# Shaping an antibody against a chelicerate cystatin

The target is a cystatin domain-containing protein from Chelicerata. The site considered here is a helix and its neighbouring loops and strand, a surface rich in acidic side chains.

Target sequence: MPLCGGLSEEVKDADDTVREICEKVRAEVEAKLEKCFPEFTPVKYRTQLVNGINYFVKVHVGDNQHIHVRAHKAFQGEITFSAVQEGKTLEDPLEHFQ

The binder is an antibody Fv, which starts as: VH: QVQLQESGPGLVKPSETLSLTCTVSGFSISSADWHWVRQAPGKGLEWLGVIYSSGGTRYNTPFTSRLTISVDTSKNQFSLKLSSVTAADTAVYYCARDDKGPMDHWGQGTLVTVSS VL: EIVLTQSPDFQSVTPKEKVTITCRASQSVDRYLHWYQQKPDQSPKLLIKHATTLVSGIPSRFSGSGSGTDFTLTINSLEAEDAATYYCQQQQKRPLTFGQGTKLEIK

Numbering is sequential along each chain. Antibody residues are marked heavy or light, and all others belong to the target. At the start, heavy CDR-H1 and CDR-H2 meet the helix from Glu23 to Ala31, while the light chain reaches Glu30 and the loop residues Cys36, Pro38 and Asp63.

Each mutant is made from, and compared with, the best design so far, called the template. All structures and effects on binding are computed, not measured.

## 1. Heavy arginine 58 to glutamate

What does reversing a charge in CDR-H2 do?

Result: Predicted binding is greatly reduced. Heavy Arg58 only grazes Ala31, yet the mutant cannot be placed reliably on the target. Repulsion from nearby Glu30 is a plausible cause.

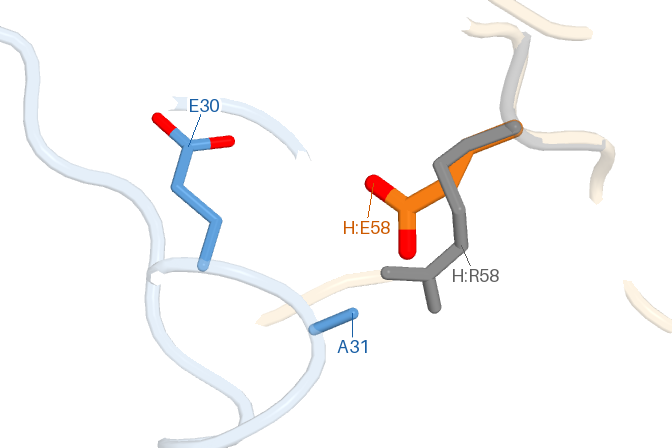
Heavy arginine 58 (gray) to glutamate (orange), overlaid on the template's pose, with target Glu30 and Ala31 in blue. Only one of the repeated predictions is pictured each time, with dashes for its possible hydrogen bonds; the discussion ignores those that don't recur across predictions.

## 2. Light leucine 96 to lysine

Can this hydrophobic CDR-L3 position take a charge?

Result: The modelled interface deteriorates sharply. Light Leu96 makes marginal contact with Cys36, and with lysine no dependable binding mode emerges. The charge may be costly to accommodate here.

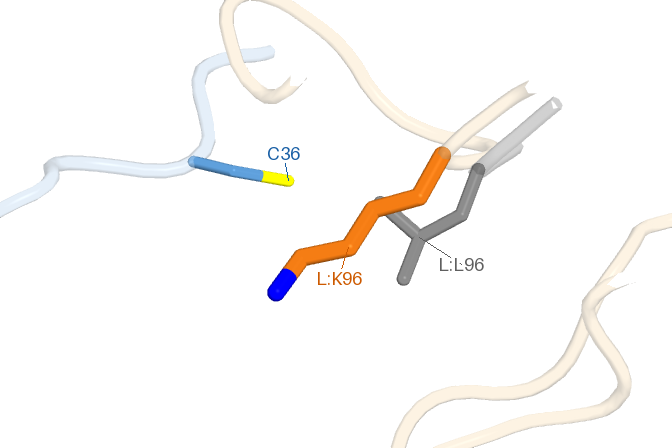
Light leucine 96 to lysine, with target Cys36.

## 3. Light lysine 93 to glutamate

How does an acid fare in place of this CDR-L3 base?

Result: The mutant is expected to be a much weaker binder. Light Lys93 brushes Glu34 and Cys36, whereas the mutant's placement is uncertain. A glutamate would probably repel Glu34.

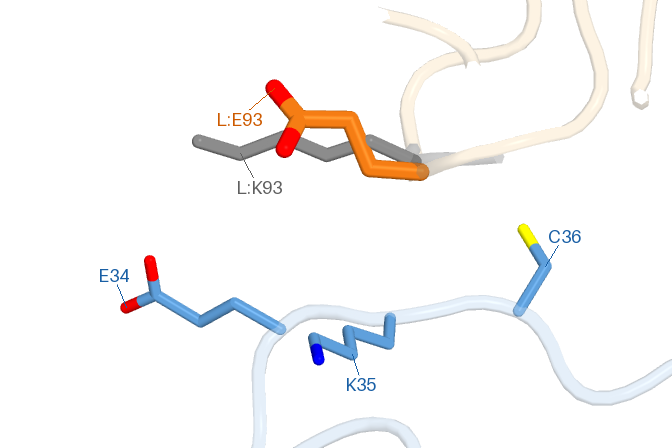
Light lysine 93 to glutamate, with target Glu34, Lys35 and Cys36.

## 4. Heavy lysine 100 to leucine

Does a hydrophobic side chain in CDR-H3 suit the nearby target proline?

Result: Predicted binding is far weaker. Heavy Lys100 touches Pro38 only lightly, and the leucine mutant finds no settled position. That contact explains little, though losing a positive charge against an acidic site may matter.

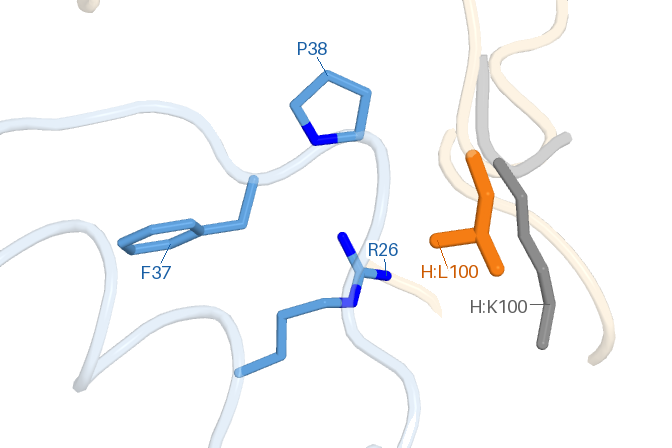
Heavy lysine 100 to leucine, overlaid on the template's pose, with target Arg26, Phe37 and Pro38.

## 5. Light arginine 31 to tyrosine

What follows when an aromatic ring replaces this CDR-L1 arginine?

Result: Predicted binding is sharply reduced. Light Arg31 forms a salt bridge with Asp63, which a neutral tyrosine cannot do. This loss probably explains why the mutant has no well-defined complex.

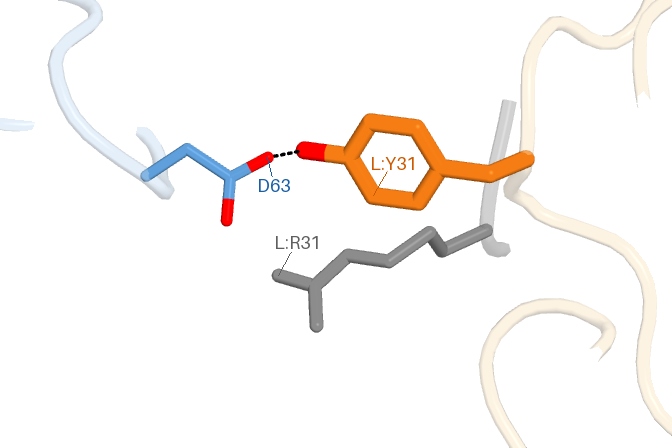
Light arginine 31 to tyrosine, with target Asp63.

## 6. Heavy tyrosine 52 to aspartate

Would a small acid in CDR-H2 suit the target helix?

Result: The modelled interface deteriorates severely. Heavy Tyr52 lies against Arg26, Ala27 and Glu30 and hydrogen-bonds to Glu30, while the mutant has no reliable fit. Aspartate likely gives up that broad packing and brings a like charge toward Glu30.

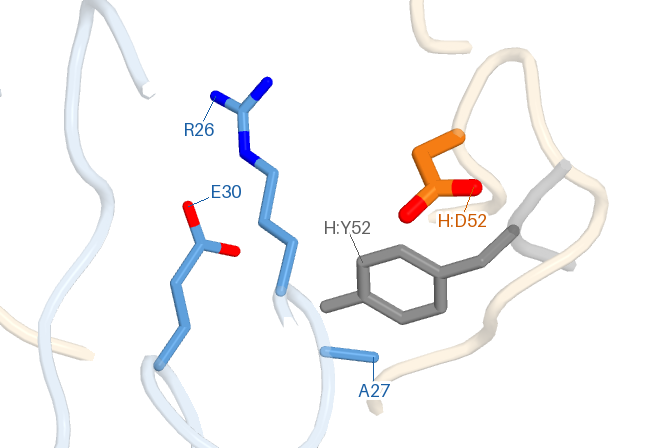
Heavy tyrosine 52 to aspartate, with target Arg26, Ala27 and Glu30.

## 7. Light glutamine 91 to isoleucine

What if this CDR-L3 amide becomes a branched hydrocarbon?

Result: A much weaker binder is expected. Light Gln91 rests against Pro38, but the isoleucine mutant cannot be positioned with confidence. Glutamine's polarity or its slender, flexible shape may be needed.

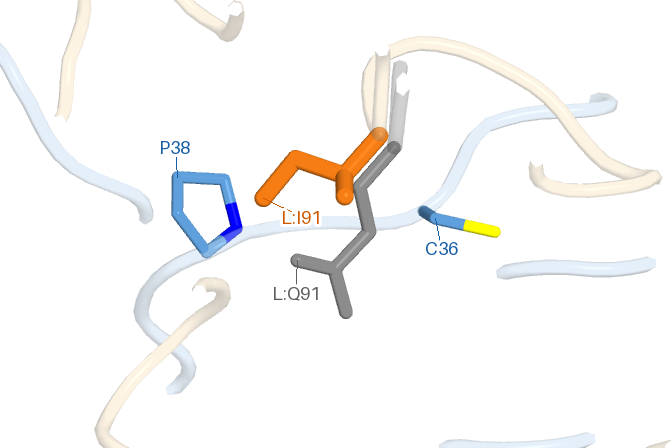
Light glutamine 91 to isoleucine, with target Cys36 and Pro38.

## 8. Heavy arginine 58 to lysine

Does it matter which base occupies this CDR-H2 position?

Result: Predicted binding is essentially unchanged, and the template keeps arginine. Lysine skims Ala27 and Ala31, much as arginine skims Ala31. Taken with the glutamate mutant, this suggests that charge matters more here than exact shape.

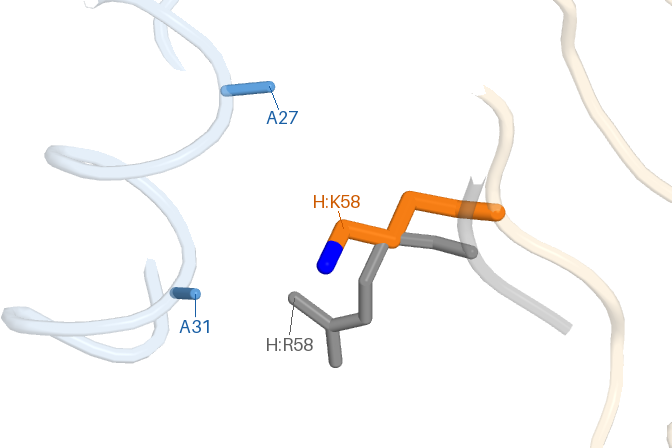
Heavy arginine 58 to lysine, with target Ala27 and Ala31.

## 9. Light glutamine 92 to aspartate

How does CDR-L3 respond to a shorter, acidic residue here?

Result: Predicted binding is much weaker. Light Gln92 makes a backbone-to-backbone hydrogen bond with Cys36, and the mutant's binding mode is unresolved. Aspartate has the same backbone atoms, so it may act through its charge or by altering the loop's shape.

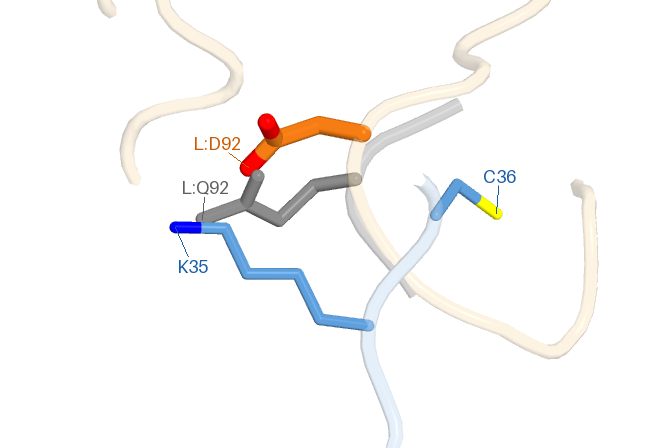
Light glutamine 92 to aspartate, with target Lys35 and Cys36.

## 10. Light arginine 94 to serine

What happens when this long CDR-L3 side chain is trimmed?

Result: The modelled interface deteriorates greatly. Light Arg94 forms a salt bridge with Glu30 and leans on Cys36. Serine is probably too short to replace either contact, and no convincing complex is predicted.

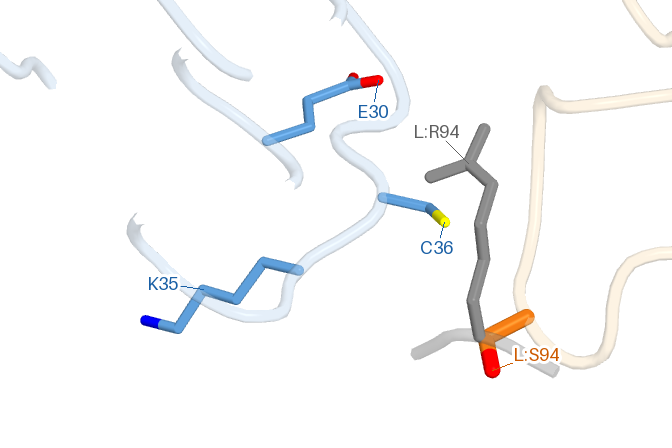
Light arginine 94 to serine, with target Glu30, Lys35 and Cys36.

## 11. Light glutamine 91 to phenylalanine

Aromatic rings often stack on proline, so does one suit this CDR-L3 position?

Result: The mutant is expected to be a far weaker binder. Light Gln91 sits against Pro38, whereas phenylalanine leaves the antibody's placement in doubt. Two different hydrophobic shapes now fare alike, suggesting a polar or cramped position.

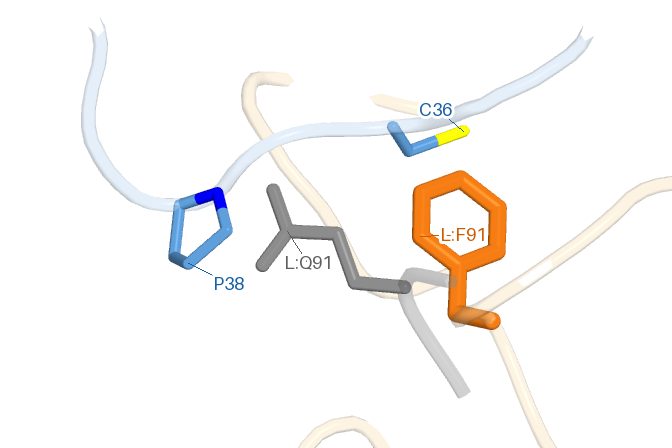
Light glutamine 91 to phenylalanine, with target Cys36 and Pro38.

## 12. Heavy proline 102 to threonine

What comes of replacing the proline in CDR-H3?

Result: Predicted binding is greatly reduced. Heavy Pro102 has no consistent contact with the target, yet the mutant lacks a trustworthy fit. The contacts do not explain this, although proline may hold the loop in shape.

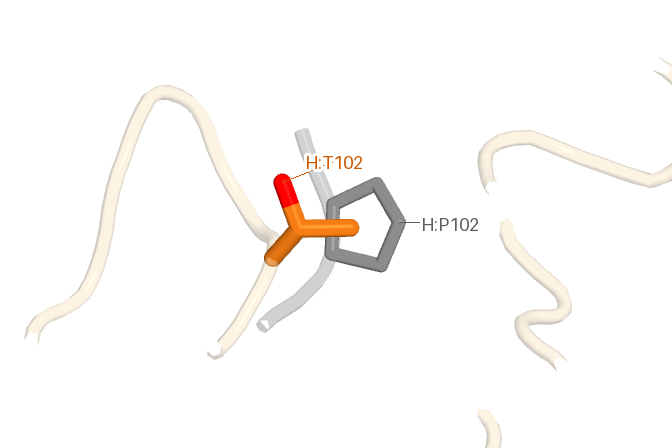
Heavy proline 102 to threonine, with no target residue near enough to draw.

## 13. Light arginine 94 to methionine

How does a long but uncharged side chain fare at this CDR-L3 position?

Result: Predicted binding is improved, and this mutant becomes the template. Light Met94 keeps the packing against Cys36 but gives up the salt bridge to Glu30. Heavy Arg58 now pairs with Glu30, light Lys93 forms a salt bridge with Glu34, and heavy Ser54 meets Glu23. Given the serine result, packing seems more important here than charge.

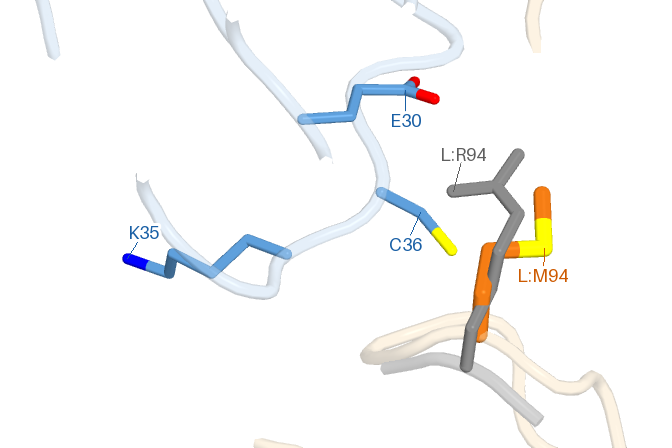
Light arginine 94 to methionine, with target Glu30, Lys35 and Cys36.

## 14. Heavy aspartate 98 to phenylalanine

Can CDR-H3 trade an acid for an aromatic ring?

Result: The modelled interface deteriorates markedly. Heavy Asp98 only just reaches Pro38, and the mutant has no clear orientation on the target. So slight a contact does not account for so large an effect.

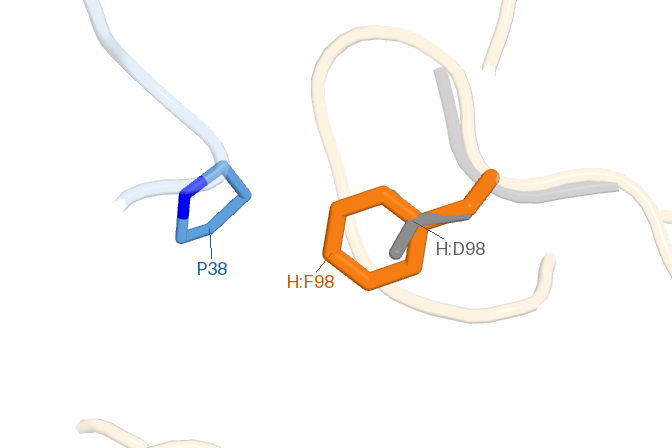
Heavy aspartate 98 to phenylalanine, overlaid on the template's pose, with target Pro38.

## 15. Light methionine 94 to lysine

What if positive charge returns to this position as lysine?

Result: Predicted binding is far weaker. Light Met94 nestles against Cys36, while the lysine mutant cannot be placed reliably. A nonpolar tip may suit that contact better, though the contacts leave open why arginine supports a defined complex and lysine does not.

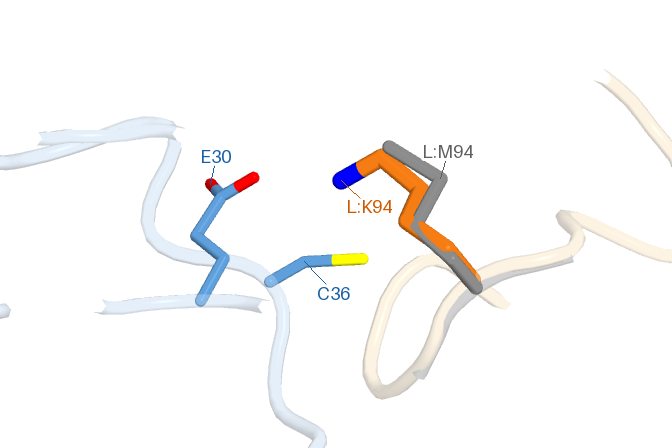
Light methionine 94 to lysine, overlaid on the template's pose, with target Glu30 and Cys36.

## 16. Heavy glycine 56 to serine

What does adding a small side chain to CDR-H2 do?

Result: The mutant is expected to be a stronger binder, and the serine joins the template. Heavy Gly56 makes no lasting target contact, whereas serine just reaches Ala27. It may fill a little space or steady the loop, since the contact alone is a thin explanation.

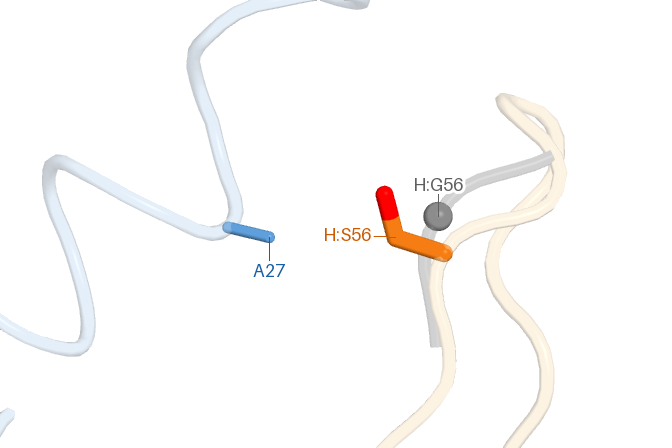
Heavy glycine 56 to serine, with target Ala27.

## 17. Light tyrosine 32 to tryptophan

Is there room for a larger ring in CDR-L1?

Result: The modelled interface improves, and the tryptophan is carried forward. In the template, light Tyr32 merely brushes Val61, Gly62, Asp63 and Gln65. Tryptophan presses against Pro38, Glu39 and Gly62, so its broader ring probably spans this patch better.

Elsewhere, light Gln91 regains its packing against Pro38, and heavy Ser54 shifts from Glu23 to Lys24. Heavy Arg58 loses its salt bridge with Glu30, and light Lys93 its packing against Glu34.

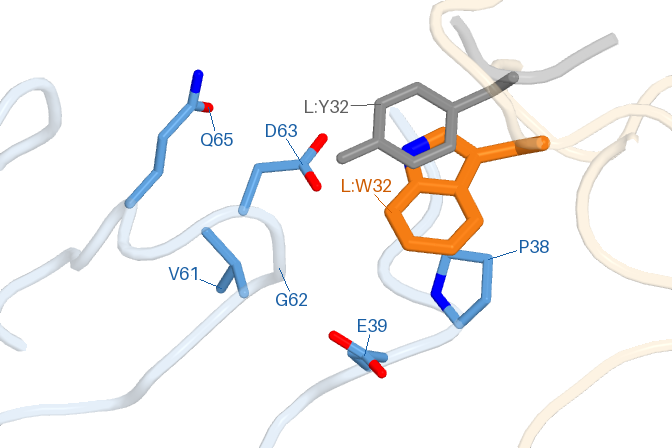
Light tyrosine 32 to tryptophan, with target Pro38, Glu39, Val61, Gly62, Asp63 and Gln65.

## 18. Light glutamine 92 to aspartate

Does this CDR-L3 mutation behave differently in the updated template?

Result: Predicted binding is again greatly reduced. Light Gln92 still shares a backbone hydrogen bond with Cys36, and aspartate again leaves the complex ill-defined. The penalty appears independent of the mutations adopted in between.

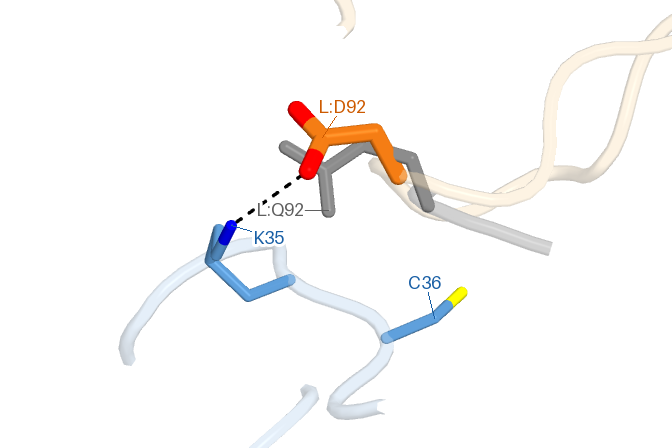
Light glutamine 92 to aspartate, with target Lys35 and Cys36.

## What this target wants

The best design is mutant 17, which combines light arginine 94 to methionine, heavy glycine 56 to serine and light tyrosine 32 to tryptophan. Its interface is modelled with confidence, and its predicted binding is far stronger than that of the starting design.

Final sequence: VH: QVQLQESGPGLVKPSETLSLTCTVSGFSISSADWHWVRQAPGKGLEWLGVIYSSGSTRYNTPFTSRLTISVDTSKNQFSLKLSSVTAADTAVYYCARDDKGPMDHWGQGTLVTVSS VL: EIVLTQSPDFQSVTPKEKVTITCRASQSVDRWLHWYQQKPDQSPKLLIKHATTLVSGIPSRFSGSGSGTDFTLTINSLEAEDAATYYCQQQQKMPLTFGQGTKLEIK

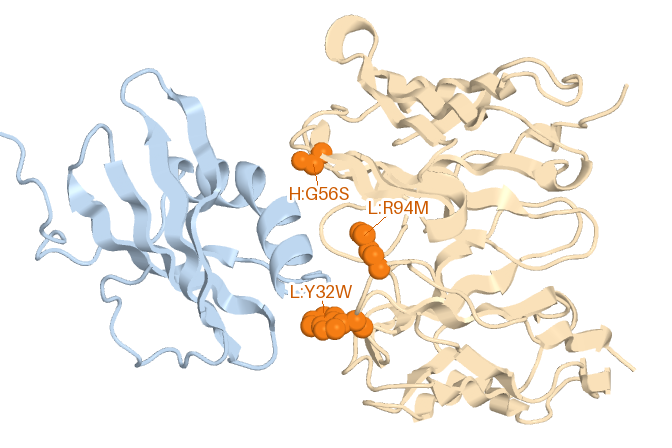
The final complex, with the target pale blue, the antibody pale orange and the side chains that differ from the start as orange spheres.

Along the target helix, the predictions favor the ring of heavy Tyr52 across Arg26, Ala27 and Glu30. Around it, heavy Asp33 pairs with Arg26, and small polar residues complete the fit: heavy Ser53 hydrogen-bonds to Glu23, heavy Ser54 lies against Lys24, and heavy Ser56 approaches Ala27.

Over the target's loops and strand, they favor a broad aromatic at light 32, a long nonpolar side chain at light 94 against Cys36, and arginine at light 31 for Asp63. Glutamine is preferred at light 91, beside Pro38, and at light 92, whose backbone bonds to Cys36.

The predictions disfavor new acids at heavy 52 and 58 or light 92 and 93, but positive charge is no general remedy, as lysine at light 94 or 96 shows. They also disfavor serine at light 94 and bulky hydrophobic residues at light 91. Heavy Asp98, heavy Lys100 and heavy Pro102 are each preferred to the replacement tried, so a residue with little target contact is not necessarily free to change.